# Nanobody variants against D-ribose pyranase

The nanobody covered a surface of D-ribose pyranase made up of a helical stretch, the loop after it and an adjoining strand. This patch mixed small and hydrophobic side chains with charged ones.

Target sequence: MKKEGILNSELAKIADDLGHTDQVCIGDLGLPVPSGVKKIDLALTRGKPSFQEVLDIYLENILVEKVYLAEEIKENNPEQLAILLTKLSADVEIVFVSHETLKLMNHEVKAVVRTGENTPYSNIILQSGVAL

Starting nanobody: EVQLVESGGGLVQPGGSLRLSCAASGFTISESNMSWVRQAPGKGLEWIGRISRKGITDYNPSLKSLVTISRDNSKNTLYLQMNSLRAEDTATYYCATARRERGGPLRRSYWGQGTTVTVSS

The two are predicted to dock like this:
């Protein structure tokens, strides 16, 4: 039995399979998942697991070079954004796009990871990087 | 060792201006994504804005007309200029960044101790 790291088998497989520049989205309860895109549904109930809990595990296990966030988070969920941005290291490029653009980008991601997060615009696309 | 030290807080009258400083050591701010965040008494954290390593600034739209983020790379110091201050701007102000530990996937958040701004007659 695996004792640490990503224990969810679907997410662990994605983490092991990611190549340079592959993208994964971690999103809130309401984020639509495009037809044909893998959905990894972690939501247990409203609020559980939180966006931040899932993000922490992801960032501990996967190298990230770039992230995309919805512009709308800036005004509509500044607390989530404040916490999120303190977790992204100096070498991670941060790009803000409209929420509509972020939803379109999800057609190209390897998976959308659905959290139990119920606060607005709690969605991030993470692009896999290489060690510096 | 990475350290962030905020300064420049204090008592200011409504309508006044104040410039906060964040002195960084143990890393180079011009190669980092740096944020300003505040916390009013009894409230949650509120993101103010950030400056990317490329110098791109982004702001909370609710605060954009009141604040400007800049940096002085020669002093390794981040600044927050605040104008037209109001009572609701009373808060503890923090600078923050995250850094990847030497070549690995592990990340660590760094926050300063904060500097308190009180806007009051």
């Amino acid at each position: 039995m695996k004792k640490e790291g990503i224990l969810n088998s679907e997410l662990a497989k994605i983490a092991d399979d990611l190549g340079h520049t592959d993208q994964v989205c971690i999103g809130d309860l309401g984020l639509p998942v495009p037809s044909g895109v893998k959905k990894i549904d972690l939501a247990l109930t409203r609020g559980k697991p939180s966006f931040q809990e899932v993000l922490d595990i992801y960032l501990e296990n996967i190298l990230v070079e770039k992230v995309y966030l919805a512009e709308e988070i800036k005004e509509n969920n500044p607390e989530q954004l404040a916490i999120l941005l303190t977790k992204l290291s100096a070498d991670v490029e941060i790009v803000f796009v409209s929420h509509e653009t972020l939803k379109l980008m999800n057609h190209e991601v390897k998976a959308v990871v659905r959290t139990g997060e119920n606060t607005p615009y709690s969605n991030i696309i993470l692009q896999s990087g290489v060690a510096l | 060792e990475v350290q962030l030290v905020e300064s420049g807080g204090g008592l200011v009258q409504p309508g006044g201006s104040l410039r906060l400083s964040c002195a960084a050591s143990g890393f180079t701010i011009s190669e980092s994504n740096m944020s300003w965040v505040r916390q009013a008494p009894g409230k949650g954290l509120e993101w103010i804005g950030r400056i990317s390593r490329k110098g791109i600034t982004d702001y909370n739209p609710s605060l954009k007309s009141l604040v400007t983020i800049s940096r002085d790379n020669s002093k390794n110091t981040l600044y927050l200029q605040m104008n037209s201050l109001r009572a609701e701007d009373t808060a503890t102000y923090y600078c923050a960044t995250a850094r990847r530990e030497r070549g690995g996937p592990l990340r660590r958040s760094y926050w300063g101790q904060g500097t308190t701004v009180t806007v009051s007659s």

All structures and binding effects described here were computed, and none was measured. Numbering is sequential along each chain and follows no antibody scheme.

In the starting model, the binder's framework lay against the helical stretch, with W47 resting on target K74, P78, L81, A82 and L85. CDR2 reached target K74 and F96, while CDR3 met target T86, K87, L88 and D91.

## CDR1 and CDR2 beside target A90 and K74

In step 1, S32N+R53S was predicted to outperform the starting design. Binder position 32 in CDR1 grazed target A90 before and after. In CDR2, R53 had brushed target A90 and D91, whereas serine reached only A90. Such faint contacts did not explain the gain. Both mutations were carried forward.

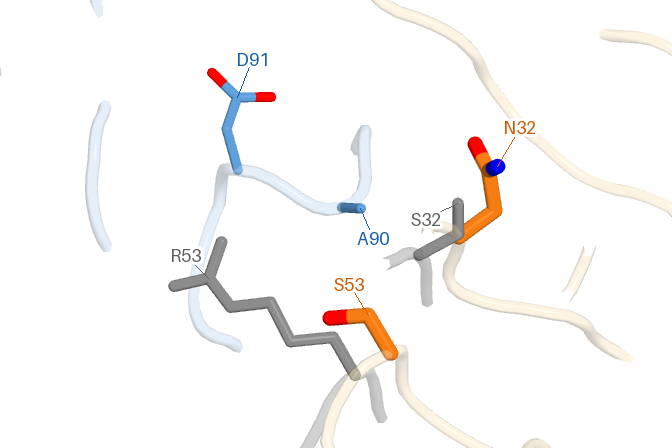
R53S and S32N beside target A90 and D91, with old side chains in gray, new ones in orange and target residues in blue. These views use one predicted model apiece and draw its polar contacts as dashes; some don't hold up in repeat predictions, and the text doesn't count them.

Step 2, D58L+P105K, sharply lowered the computed affinity and was dropped. Binder D58 had formed a salt bridge with target K74 and packed against K74 and F96, while P105 in CDR3 had skimmed target L59 and E60. The variant could not be placed reliably. Leucine cannot pair with a lysine's charge, a plausible cause, although replacing the proline may also have loosened CDR3.

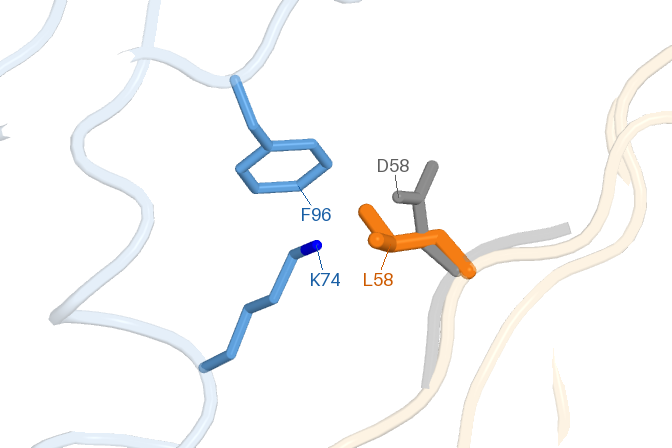
D58L laid onto the earlier design's pose, with target K74 and F96.

## Along the target from T86 to I94

The N32M+R100S+S109H variant of step 3 was predicted to bind far worse than the best design so far and was set aside. Binder R100 had made a salt bridge to target D91, and S109 had packed against target T86 and hydrogen-bonded to its backbone. Binder N32 had only grazed target A90. No dependable pose emerged, but losing the charge pair or crowding T86 with a histidine ring could account for the result.

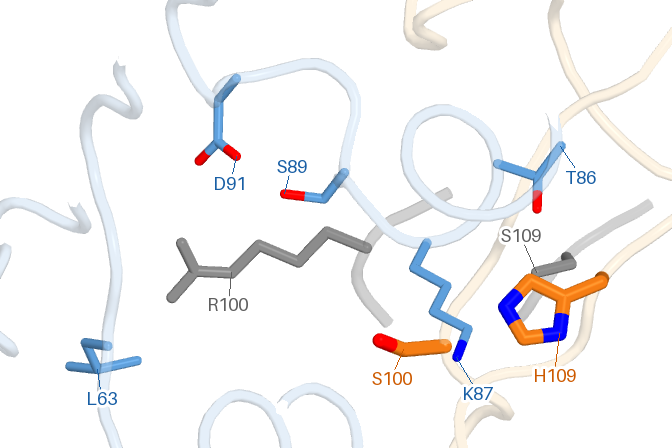
S109H and R100S with target L63, T86, K87, S89 and D91.

In step 4, the model indicated that N33Y+R99H+P105K greatly weakened the interface, and it was not kept. Binder N33 had lightly touched target L88, S89, A90, V92 and I94, with R99 skimming target S89 and P105 target L59 and E60. The new binding position was uncertain. Tyrosine may have been too large for the space around N33, though its effect was not isolated.

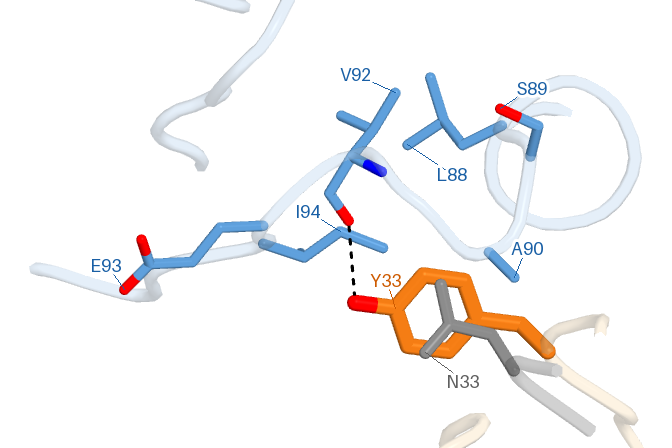
N33Y among target L88, S89, A90, V92, E93 and I94.

With R50V+A98W+P105I, step 5 was expected to associate much less readily than the best design so far, which stayed in place. Binder R50 had donated a hydrogen bond to the backbone of target I94, A98 had nestled against target T86, K87 and L88, and P105 had made only glancing contact. The variant had no trustworthy pose. Valine's side chain cannot make that bond, and tryptophan probably needed more room than alanine had occupied.

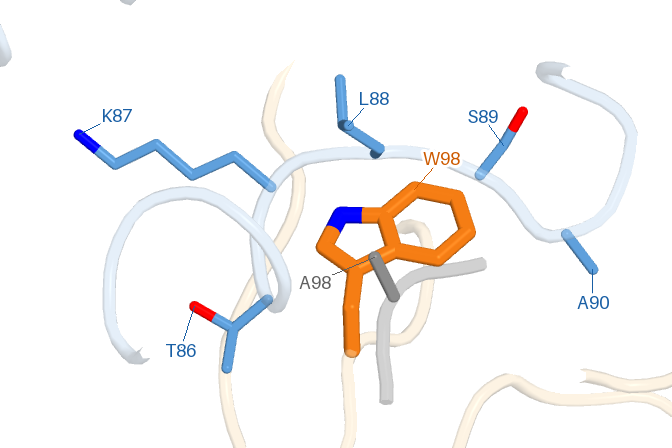
A98W with target T86, K87, L88, S89 and A90.

In step 6, S35T+L106D+S109T fell far short of the best design so far in the prediction and was discarded. Binder T35 still brushed target L85, T109 kept the packing and backbone hydrogen bond at target T86, and position 106 still had no stable contact. Elsewhere, however, binder N60 lost its hydrogen bond to the backbone of target K74, and binder A98 stopped packing against T86. The added methyl groups or the new charge may have shifted how the nanobody sat.

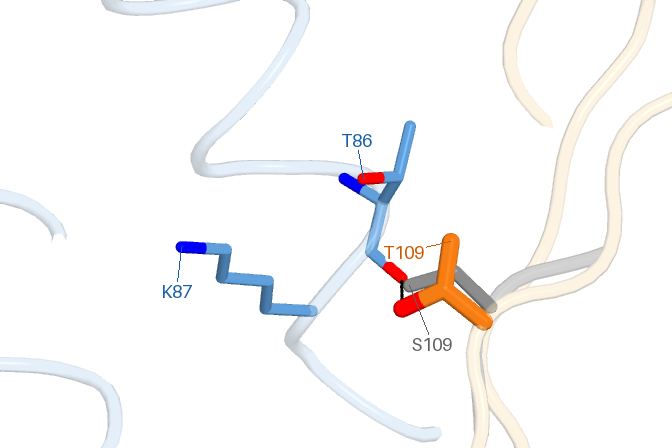
S109T beside target T86 and K87.

Step 7, R99A+L106W, greatly reduced the predicted affinity and was also dropped. Binder R99 had only skimmed target S89, and L106 had no lasting partner on the target. The variant's placement was unresolved, and the old contacts offered no clear explanation.

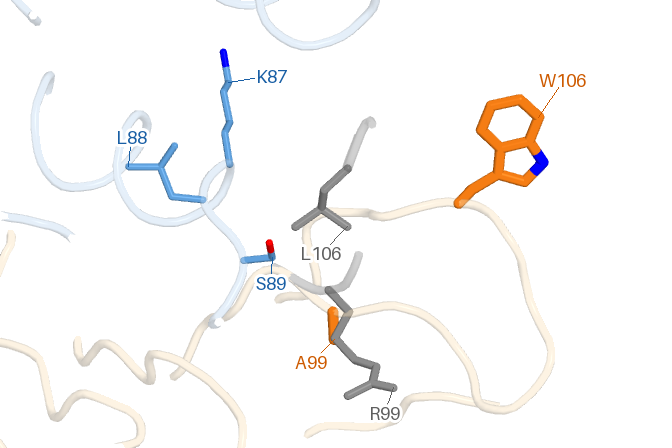
L106W and R99A overlaid on the earlier design's pose, with target K87, L88 and S89.

The S53T+L106T variant of step 8 was predicted to bind better and became the best design so far. Binder position 53 grazed target A90 as either serine or threonine, and neither residue at 106 held a steady contact. A smaller, more polar residue at 106 might have suited the CDR3 loop, but the contacts did not reveal which mutation helped.

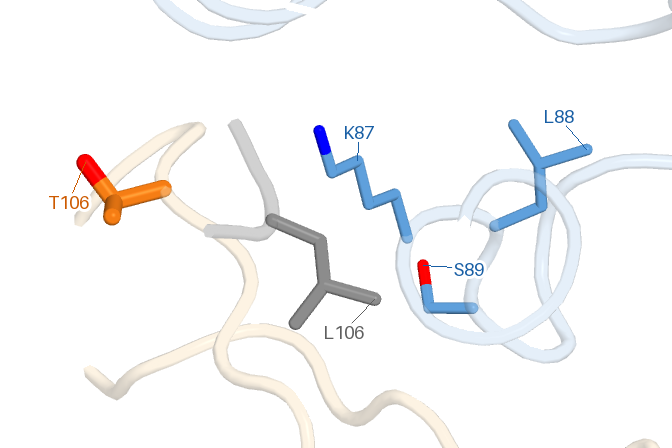
L106T with target K87, L88 and S89.

## The target strand and neighboring helix

In step 9, N32R+R50Q severely weakened the modelled interface and was not retained. Binder N32 had lain at the edge of target A90, and R50 by now touched target I94 and F96 only lightly. No convincing pose was found. As in step 5, a loss accompanied the replacement of R50, so its length or charge may have mattered, but the new arginine at 32 could equally have been responsible.

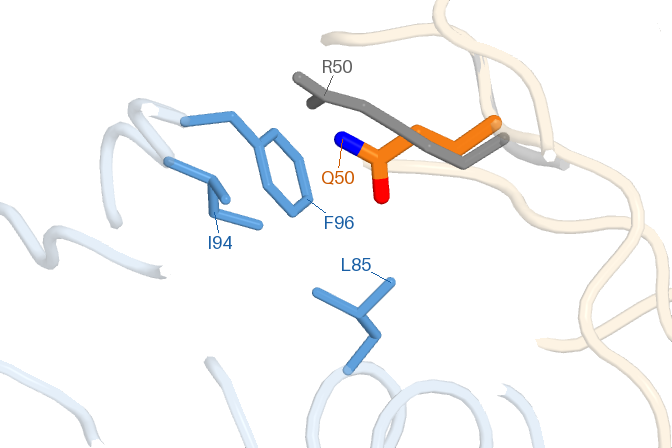
R50Q with target L85, I94 and F96.

The step 10 design, T53I+A96L+T97L, was expected to associate far less readily and was set aside. Binder A96 and T97, at the base of CDR3, had both brushed target T86, as T53 had target A90. The model could not settle on a placement. The larger leucines may have crowded the helix or disturbed the footing of the loop.

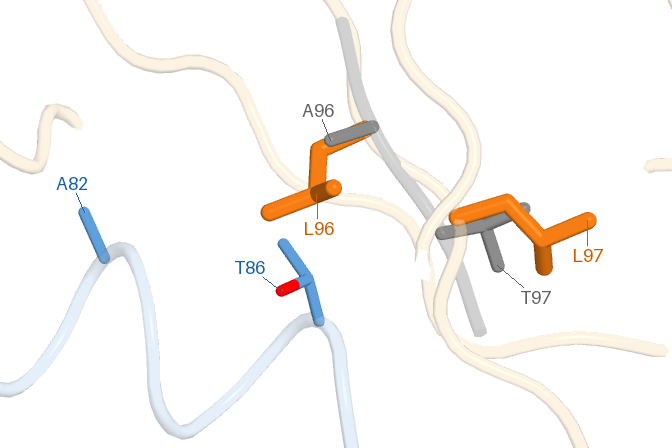
A96L and T97L laid onto the earlier design's pose, with target A82 and T86.

## The target loop and the end of the helix

In step 11, S52D+T53S+R99L was predicted to outperform the best design so far by a wide margin, and all three mutations were carried forward. Binder position 52 still had no stable contact, 53 still grazed target A90, and 99 still grazed target S89.

The differences lay elsewhere. Binder L45 gained packing and a backbone-to-backbone hydrogen bond with target E79, and binder R100 gained packing against target D91. Binder D58 gave up its packing on target K74 and F96 but kept its salt bridge. Removing a charge from the arginine-rich CDR3 may have let the nanobody settle differently, although no single mutation could be credited.

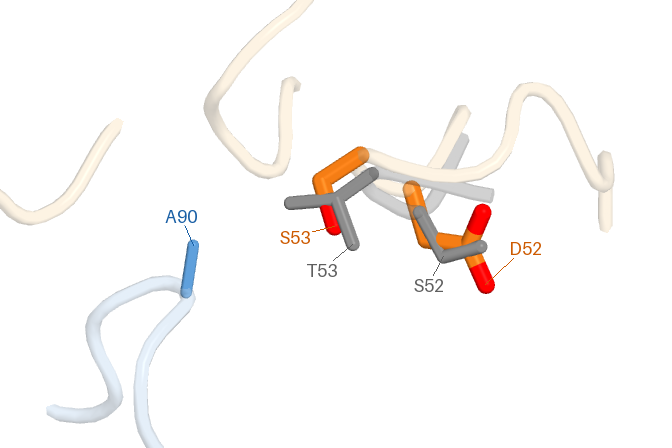
T53S and S52D with target A90.

Step 12, S35K+S53R, steeply lowered the computed affinity and was dropped. Binder S35 had lightly touched target L85, and S53 target A90. The variant lacked a reliable pose. A long, charged lysine would probably sit poorly beside a leucine, and arginine at 53 also undid one of the mutations from step 1.

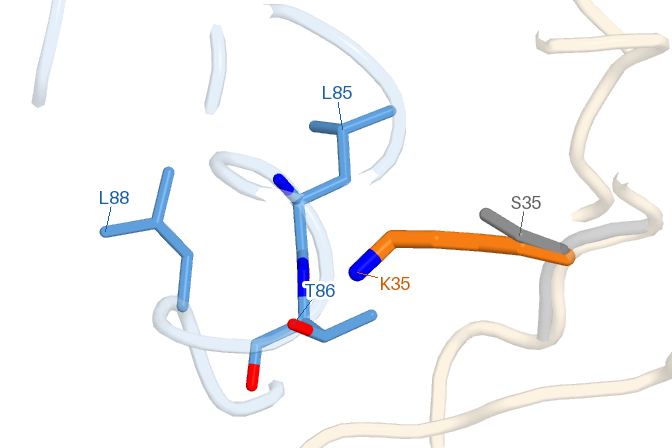
S35K overlaid on the earlier design's pose, with target L85, T86 and L88.

The N33V+L99S variant of step 13 was predicted to bind far worse and was not kept. Binder N33 had by then packed against target A90, while L99 had skimmed target S89. The new contacts could not be assigned. Together with step 4, this suggested that position 33 suited a compact polar side chain, but both steps also changed position 99.

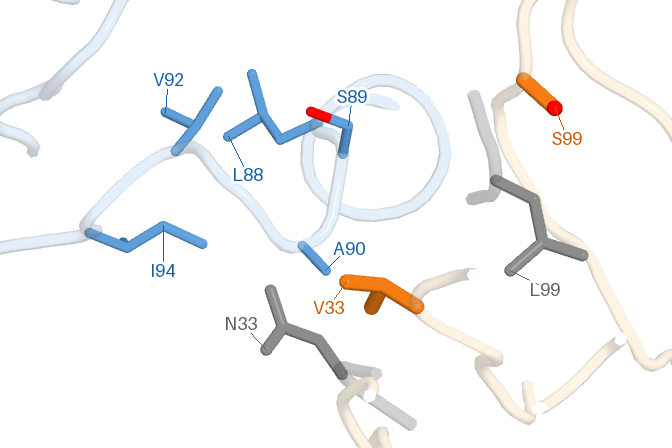
N33V and L99S with target L88, S89, A90, V92 and I94.

In step 14, the model indicated that S53G+R100S greatly weakened the interface, and it was discarded. Binder R100 had both packed against target D91 and paired with its charge, whereas S53 had merely brushed target A90. As with R100S in step 3, no dependable pose remained. The lost salt bridge was the likeliest shared cause, though glycine may also have made CDR2 more flexible.

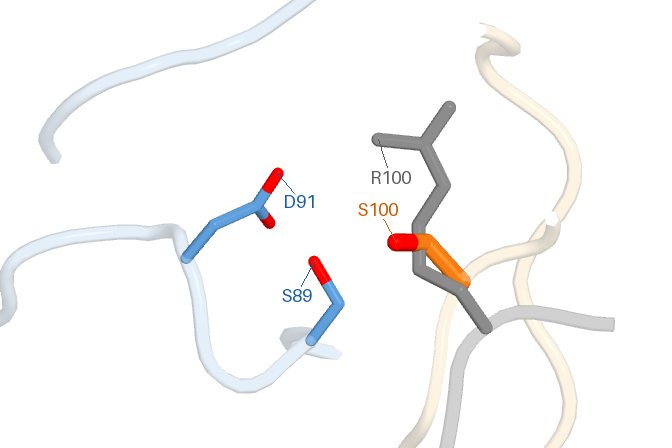
R100S with target S89 and D91.

With S53F+L99N+R107Q, step 15 was expected to associate less readily than the best design so far and was not adopted. Binder R107 had packed against and hydrogen-bonded to target S89, and formed a salt bridge with target D91. Glutamine instead packed along target K87, L88 and S89 and bonded to the backbone of L88 and S89.

Binder F53 packed against target A90, N99 stayed in light contact with target S89, and S109 gained hydrogen bonds to the backbone and side chain of target T86. These additions apparently did not make up for losing the charge pair, the leucine at 99 or the small residue at 53.

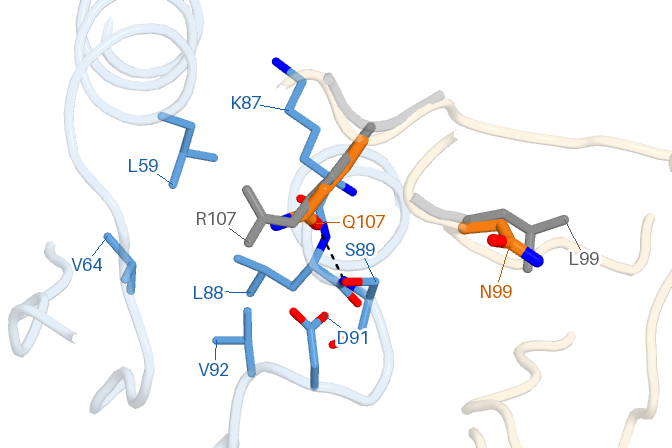
R107Q and L99N with target L59, V64, K87, L88, S89, D91 and V92.

In step 16, E31Y+R50S+S109Y was predicted to fall far below the best design so far and was dropped. Binder E31 had grazed target A90, R50 had brushed target L85, I94 and F96, and S109 had packed against target T86. The variant's position was uncertain. A ring at 109 may have crowded T86, as suspected in step 3, but the removal of R50 was another candidate.

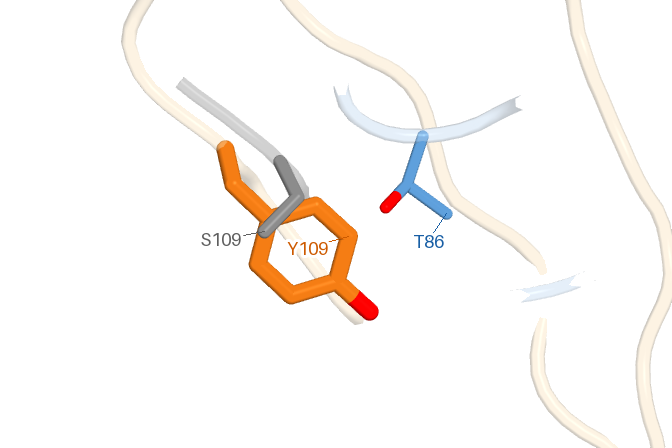
S109Y beside target T86.

## The whole interface

The best design overall came from step 11. It differed from the start by S32N+S52D+R53S+R99L+L106T and was predicted to bind far better, with a confidently modelled interface.

Final nanobody: EVQLVESGGGLVQPGGSLRLSCAASGFTISENNMSWVRQAPGKGLEWIGRIDSKGITDYNPSLKSLVTISRDNSKNTLYLQMNSLRAEDTATYYCATALRERGGPTRRSYWGQGTTVTVSS

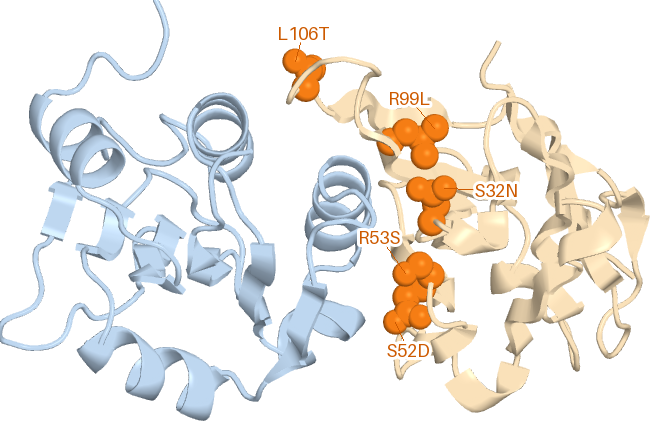
The final complex, with the target in pale blue, the binder in pale orange and side chains that differ from the start as orange spheres.

The predictions favored a binder whose framework covered the target's helical stretch. Binder V37, L45, W47, P61 and W111 supplied nonpolar packing, E46 rested on target P78, and N60 and S62 hydrogen-bonded to the target's K74 backbone and E75, respectively. These positions were never mutated, so their importance was inferred from the structure alone.

In the CDRs, the predictions favored complementary charges, with acidic D58 facing target K74 and the arginines R100 and R107 facing target D91. They also favored small residues at binder 98 and 109 against target T86, along with retention of N33 and R50. Gains came with mutations at the margins of the interface, and each had serine or threonine at binder 53.

The changes to avoid, by these predictions, were removing the salt bridges or adding bulk at binder 33, 35, 96 to 98 or 109. Because every step combined mutations, these preferences remained inferences from groups of changes.